# A nanobody against a Bacteroidota outer membrane β-barrel protein

The target was an outer membrane protein beta-barrel domain-containing protein from Bacteroidota.

Target sequence: MKNKSKVLTYLFLIITSLFSWINQVYGQEKLNISTGFGLPELLNIGMRYQIDQTQIGLSVGSLPLGSNESVVSISGDFYYHFGGFSELSNRRPWFGRIGLNYLRDETESIIHKDFYLNTRIGRDFNISKKIGIEIGIGAIFILSDKEINKNTSNSAGTWTGGWTFDLDFPVLPSLGIGLFYRI

Starting nanobody, numbered sequentially along the chain: QVQLQESGGGLVQPGGSLRLSCAASGLRIFRDLVGWFRQAPGKEREFVAMIILILGITDYADSVKGRFTISRDNGKNTVYLQMDSLKPEDTAVYYCAAANWGPYDYDDEEYYDSWGQGTQVTVSS

Here is the predicted structure of the unmutated complex.
């Protein structure tokens, strides 16, 4: 529980700092706020900074798993909008997305810290000049993982996890649906 | 690396109930699927049930549907198989197994990368 609260606090501070920096530049560039559900993002909120047909963004997500387990997903993403036309936006509807996802899962006895490469192709469906829906599918690759066993709390900090990279494994599906708002 | 240990097996009368536990280390809610299989004497191992942890999606073999329930204990690294209305033909060694979930045949034992050592369930009067 304590680590969950500290992580959320740091995430809010990082997001607040980025928002302050973006406000200093915003008069020249487009900002997007997003929310949605996906794998690996989970139920998420985020911000994207758009430059022409690209966006960079950060999002944070979670799922309600009950009182004895928590999961947090943090994603840093790059979007490239490569095709199609919309009368409601100069941003092309079809996009590619690549990002790094950090996923922290904590149970009563175990903490997992995992990194994934998320790749996705998707499409914007604009509802208005400011609001739209995005949908995408793709693939998730496991970059590394780490397991920390909380049952060794009286020891000198024994690590039970490790870092792995495995390209011979099955590919996990990447899926997403979301809403975005252009400011 | 996922490591699995089954428990909760035993002797029970027909119509009785048992709850099997699969204690797991290294399970990740986001990417893991847990399955239960069973092997009766002289028979091949067969699929019983599975759960995709992050989505809570379950599936069951037809022979146990409506009688068995697979579930996960939130906050603990344990998956359960609640077995109700047990029949003599349910007598077998029960194994839990784990793999990454995906668009595969979950009822195929070769899909699973990690296995427990098994627990005996015997249904007889």
């Amino acid at each position: 529980m304590k680590n969950k609260s500290k992580v959320l606090t740091y995430l809010f501070l990082i997001i607040t700092s980025l928002f302050s920096w973006i406000n200093q530049v915003y008069g020249q560039e487009k900002l997007n706020i997003s929310t949605g559900f996906g794998l690996p993002e989970l139920l998420n909120i985020g911000m994207r900074y758009q430059i022409d047909q690209t966006q960079i963004g950060l999002s944070v997500g979670s799922l309600p798993l009950g009182s004895n387990e928590s999961v947090v997903s943090i994603s840093g993403d790059f979007y490239y909008h490569f095709g199609g036309f919309s009368e409601l936006s100069n941003r092309r509807p079809w996009f590619g997305r690549i990002g790094l996802n950090y996923l922290r899962d904590e149970t009563e006895s175990i903490i997992h810290k995992d990194f994934y490469l998320n790749t996705r192709i998707g499409r914007d469906f604009n509802i208005s000049k400011k609001i739209g829906i995005e949908i995408g599918i793709g693939a998730i690759f496991i970059l590394s993982d780490k397991e920390i066993n909380k049952n060794t709390s009286n020891s000198a900090g024994t690590w039970t996890g490790g870092w792995t990279f495995d390209l011979d494994f099955p590919v996990l599906p990447s899926l997403g649906i979301g809403l975005f708002y252009r400011i | 690396q996922v490591q699995l240990q089954e428990s909760g097996g035993g002797l029970v009368q027909p119509g009785g109930s048992l709850r099997l536990s699969c204690a797991a280390s290294g399970l990740r809610i986001f990417r893991d699927l847990v399955g239960w299989f069973r092997q009766a004497p002289g028979k091949e191992r067969e699929f019983v049930a599975m759960i995709i942890l992050i989505l809570g999606i379950t599936d069951y073999a037809d022979s146990v549907k409506g009688r068995f329930t697979i579930s996960r204990d939130n906050g603990k690294n344990t998956v359960y198989l609640q077995m109700d209305s047990l029949k003599p033909e349910d007598t077998a060694v029960y194994y839990c197994a784990a793999a990454n979930w995906g668009p595969y045949d979950y009822d195929d034992e070769e899909y699973y990368d990690s296995w427990g050592q098994g627990t005996q369930v015997t249904v007889s009067s």

All structures and changes in binding described here were computed, not measured.

## The loops against the barrel

The first candidate was F30P in CDR1, where the phenylalanine lay against target L39, P40, L103, Y116, I140 and L172. With the starting design as the reference, the swap was a predicted loss for binding. No reliable pose emerged. Proline probably could not cover this broad hydrophobic patch, and may also have strained the loop.

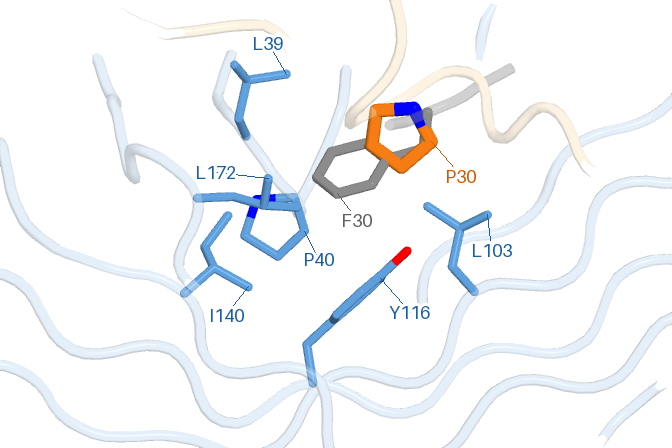
F30P beside target L39, P40, L103, Y116, I140 and L172, with the old side chain gray, the new one orange and target residues blue. Throughout, dashed lines are the polar contacts of just the one model drawn; the discussion ignores those that don't recur across predictions.

W101R replaced a CDR3 tryptophan resting on target L39 and P173. Predicted recognition of the target was intact, and the reference stayed. The arginine only grazed target P170 and V171, but binder R28 and I54 picked up contacts that may have compensated.

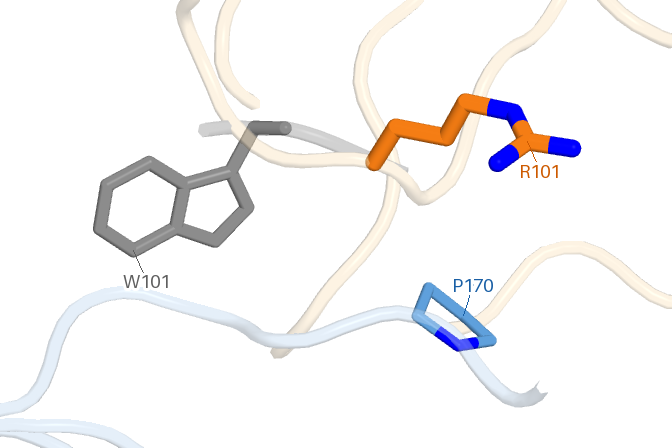
W101R near target P170, with the old binder overlaid on the new pose.

Next came I29V/R31K/Y111E. Binder I29 had touched target D105, R31 had lain against target Y116, I142 and L172 while pairing with D145, and Y111 had no lasting contact. Predicted affinity stayed about level, so the swaps were not kept. Valine still met D105, while lysine held I142 and L172 without the salt bridge. That bridge seemed dispensable here, though new contacts from binder R28 and N74 could have masked a cost.

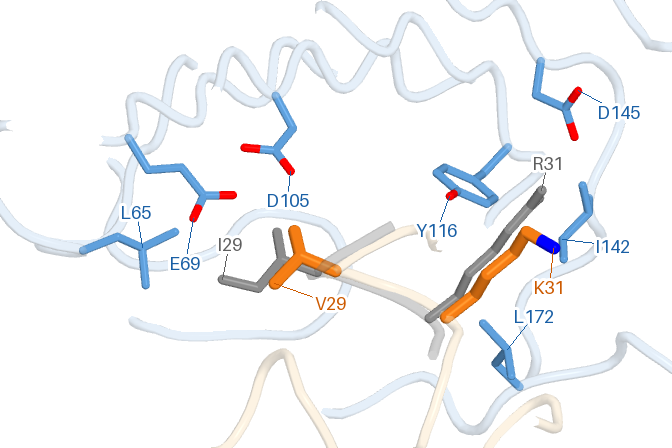
R31K and I29V with target L65, E69, D105, Y116, I142, D145 and L172.

L27Y/I29V/I54R altered binder L27, whose backbone hydrogen-bonded to target H112, I29 beside target D105, and CDR2's I54, which leaned on target L63. The modelled association was far weaker than in the reference, with no credible pose. Since I29V had been tolerated in other company, suspicion fell on the bulky tyrosine or on placing a charge among the target's leucines, but these could not be separated.

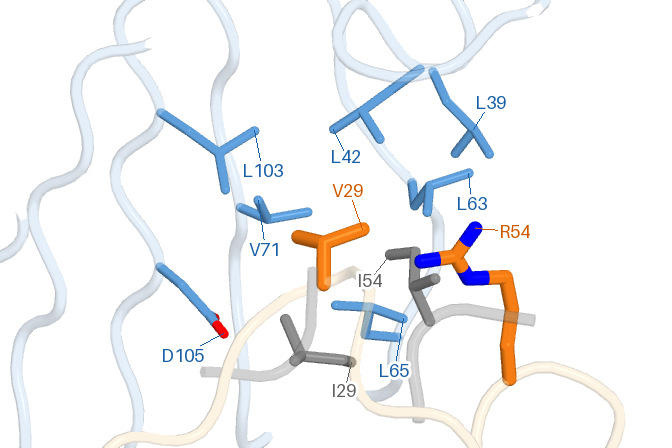
I29V and I54R with target L39, L42, L63, L65, V71, L103 and D105.

## CDR1 and the acidic patch

L27D/R28K/I29N changed L27 and I29 again, along with R28, which lay against target H112 and formed salt bridges with D114 and D145. The combination was a large predicted loss for binding, and the complex could not be modelled with confidence. An aspartate near this acidic surface was a plausible liability, though no single swap could be blamed.

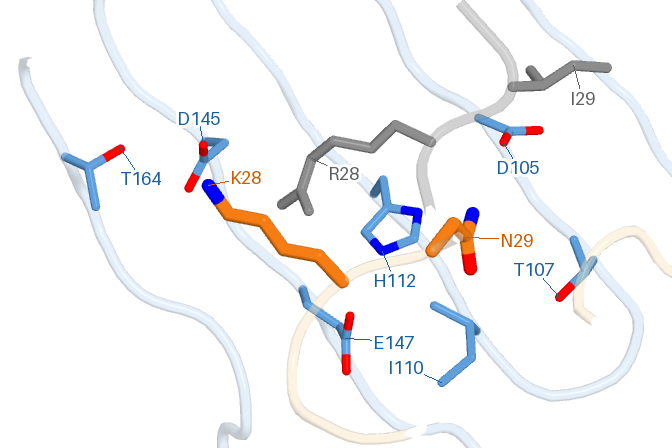
R28K and I29N, overlaid on the earlier pose, with target D105, T107, I110, H112, D145, E147 and T164.

I29H changed only the isoleucine beside target D105. Computed recognition was poorer. The histidine hydrogen-bonded to target E69 and D105, and binder R28 and N100 gained contacts, so the contacts alone did not explain the result. Perhaps the new bonds did not repay the cost of stripping water from polar groups.

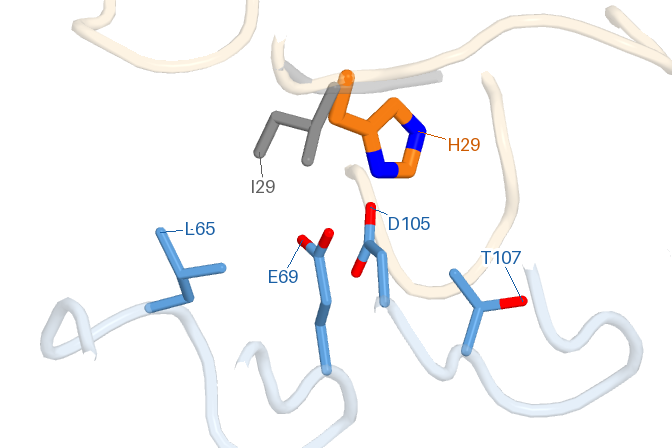
I29H with target L65, E69, D105 and T107.

R31L removed the arginine that spanned target Y116, I142 and L172 and paired with D145. Predicted affinity sank below the reference. Leucine kept the packing but not the salt bridge, and binder R28 lost its own bridge to target D114. Because lysine had been tolerated without a bridge, a positive charge in this neighbourhood may have mattered more than one particular ion pair.

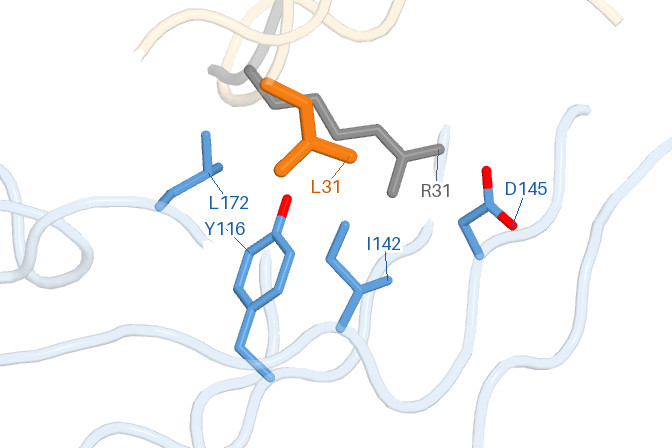
R31L with target Y116, I142, D145 and L172.

F30S returned to the phenylalanine on the hydrophobic patch around target L39, Y116 and L172. The modelled interaction was weaker than in the reference. Serine hydrogen-bonded to target D105 but, of the original patch, reached only L103. Together with the proline result, this suggested that the site needed a large nonpolar side chain.

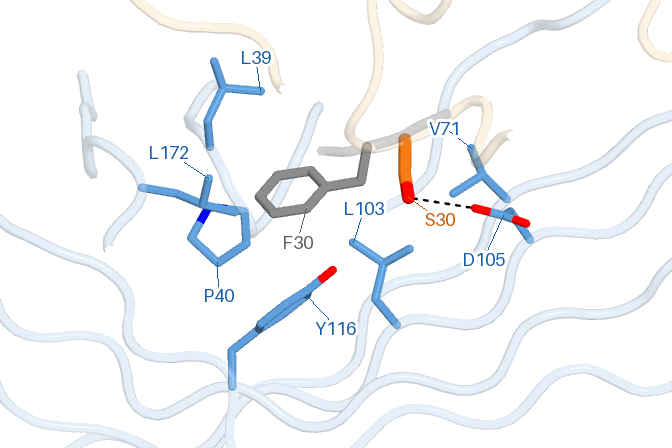
F30S with target L39, P40, V71, L103, D105, Y116 and L172.

R28E reversed the charge facing target H112, D114 and D145. It was a large predicted loss for binding and gave no trustworthy pose. The glutamate was probably repelled by target D114, D145 and nearby E147.

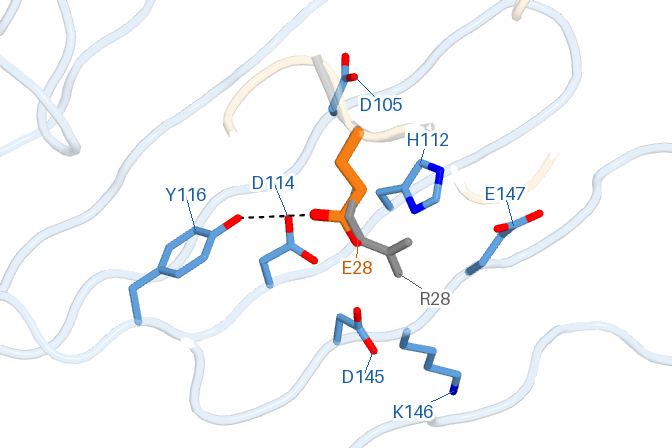
R28E with target D105, H112, D114, Y116, D145, K146 and E147.

R28Q put a neutral amide in place of the same arginine and its salt bridges. Predicted recognition was preserved, and the reference was unchanged. Glutamine lay against target H112 and hydrogen-bonded to it and to D145. Neutral hydrogen bonds could apparently stand in for the ion pairs.

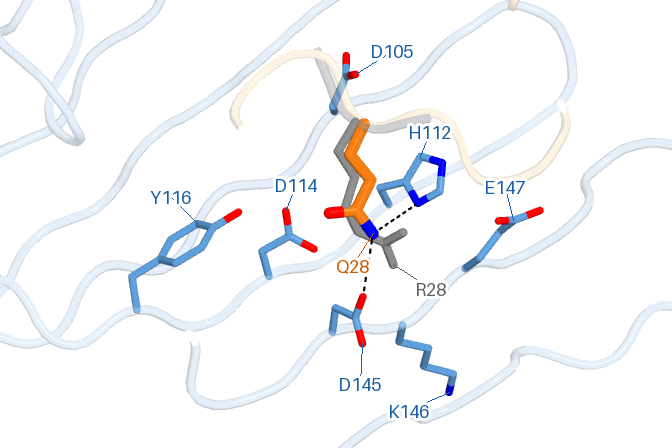
R28Q with target D105, H112, D114, Y116, D145, K146 and E147.

## CDR2 and CDR3

Y104V replaced a CDR3 tyrosine with no persistent target contact. Computed affinity stayed about level with the reference, and the swap was not kept. Valine made no lasting contact either, consistent with a position outside the working interface.

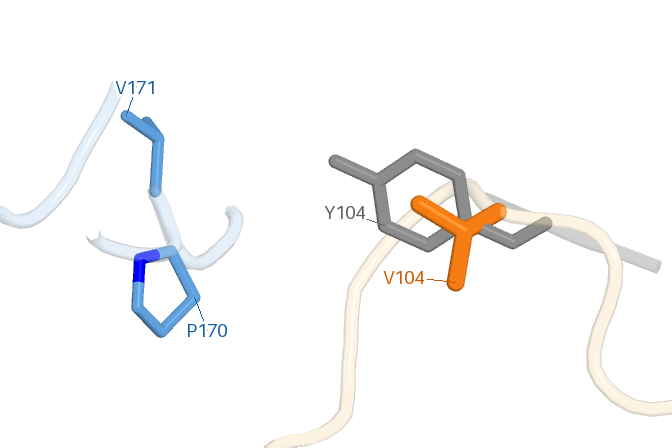
Y104V near target P170 and V171.

I54T changed the CDR2 isoleucine resting on target L63. The predicted hold on the target was weaker than in the reference. Threonine only brushed target L39 and L63, and contacts shifted at binder R28 and N74. A smaller, more polar side chain probably suited these leucines less well.

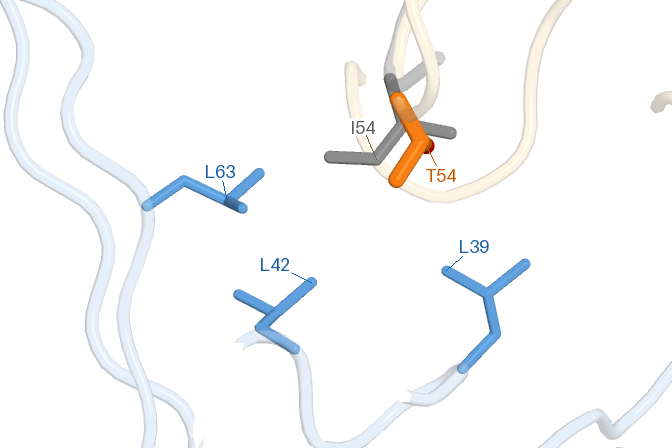
I54T with target L39, L42 and L63.

N100L replaced a CDR3 asparagine that just reached target I142 and L172. It was a predicted gain for binding and became the new reference. Leucine settled against target P170 and L172, probably matching that nonpolar surface better than the amide had.

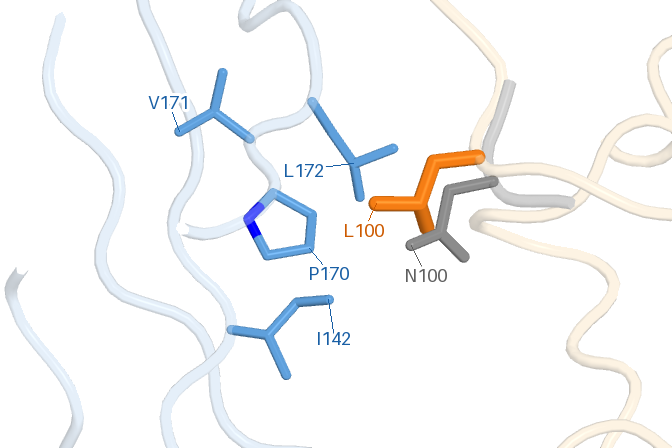
N100L with target I142, P170, V171 and L172.

## Position 28 of CDR1

In the N100L reference, binder R28 hydrogen-bonded to target H112 and formed salt bridges with D114, D145 and E147. With R28K added, predicted recognition was poorer, and the swap was dropped. Lysine kept the D114 and D145 bridges but lost the E147 bridge and the side-chain hydrogen bond to H112. Retaining the charge did not appear sufficient.

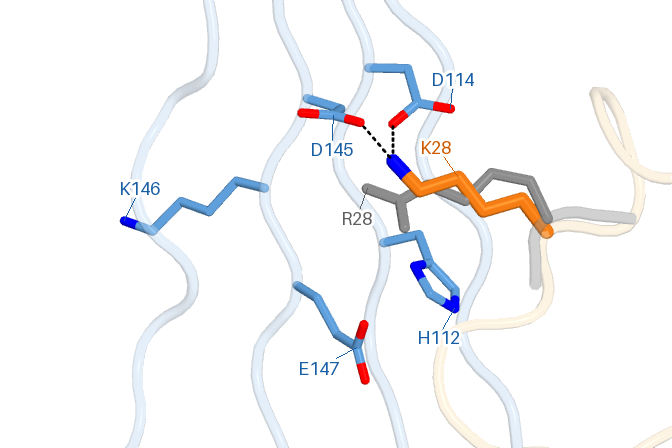
R28K with target H112, D114, D145, K146 and E147.

R28S exchanged that same arginine, with its network to target H112, D114, D145 and E147, for a short side chain. Predicted affinity rose above the reference, and the swap was carried forward. Serine lay against H112 and hydrogen-bonded to D114. Binder N77 gained a hydrogen bond to target T107, while binder I29 and L100 lost touch with target L65 and L172, respectively. These contacts did not readily explain the gain. A small neutral group may have been cheaper to immobilise and dehydrate than a long charged one.

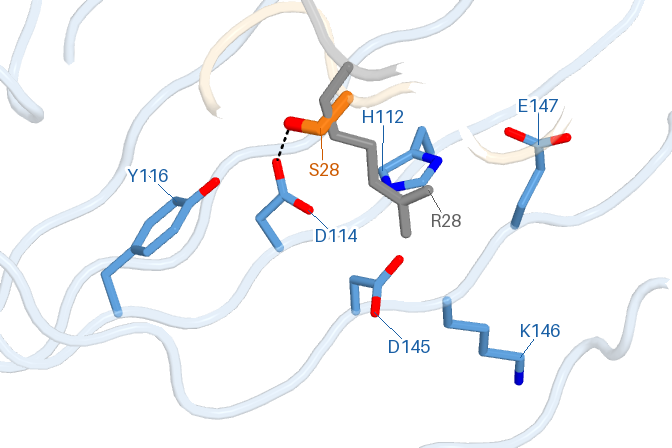
R28S with target H112, D114, Y116, D145, K146 and E147.

## CDR3 beside target P173

G102F/Y104P/D105Y changed three CDR3 residues. Binder G102 had grazed target P173, Y104 had just reached target V171, and the binder's own D105 had no stable contact. The modelled interaction was stronger than in the reference, and all three swaps were kept. F102 lay against target L172 and P173, whereas P104 and Y105 made no lasting contact. Added nonpolar packing was a plausible cause, but the other two swaps could have reshaped the loop, and none was tested alone.

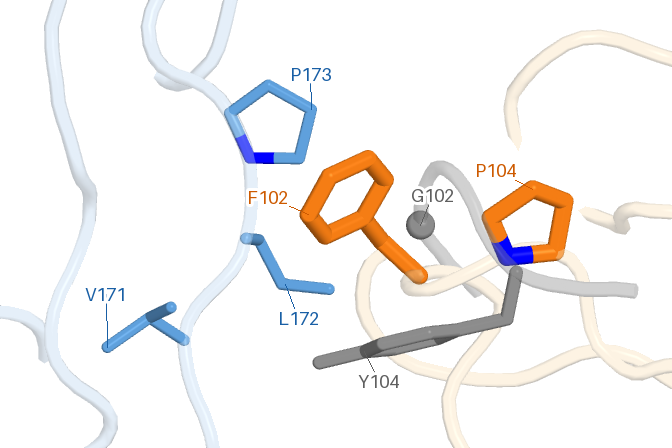
G102F and Y104P with target V171, L172 and P173.

## What the target wants from a binder

The best design carried R28S/N100L/G102F/Y104P/D105Y. It had a confidently modelled interface and was predicted to bind far better than the start.

Final sequence: QVQLQESGGGLVQPGGSLRLSCAASGLSIFRDLVGWFRQAPGKEREFVAMIILILGITDYADSVKGRFTISRDNGKNTVYLQMDSLKPEDTAVYYCAAALWFPPYYDDEEYYDSWGQGTQVTVSS

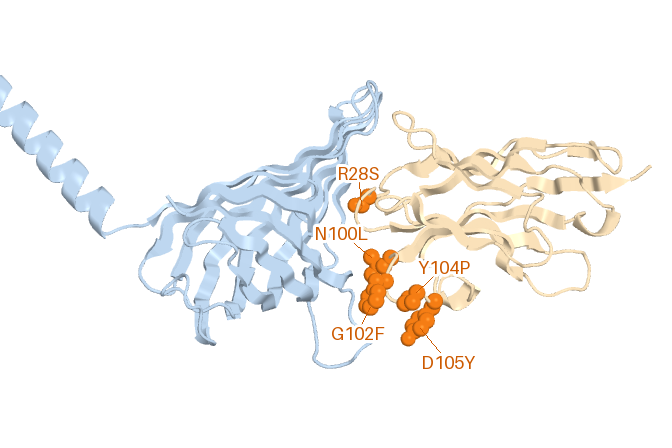
The final complex, with the target pale blue, the binder pale orange and side chains that differ from the start as orange spheres.

The predictions favored nonpolar coverage of the barrel: a large hydrophobic residue at binder 30 over target L39, P40, L103, Y116, I140 and L172, and an aliphatic one at 54 against L42 and L63. In CDR3, binder L100, W101 and F102 extended that coverage toward target P170 and P173, although the tryptophan had been replaceable in the starting design.

At the acidic patch, the predictions favored a small neutral hydrogen-bonding residue at binder 28, a positive side chain at 31 and a modest aliphatic one at 29. Framework residues R72 and N74 to N77 also held the target's loops around E69 and E108, but were never varied.

The changes to avoid, on these predictions, were an acid or lysine at binder 28, histidine at 29, loss of the charge at 31, and smaller or more polar residues at 30 and 54. Extra hydrogen bonds and salt bridges were not in themselves a dependable guide to better predicted binding.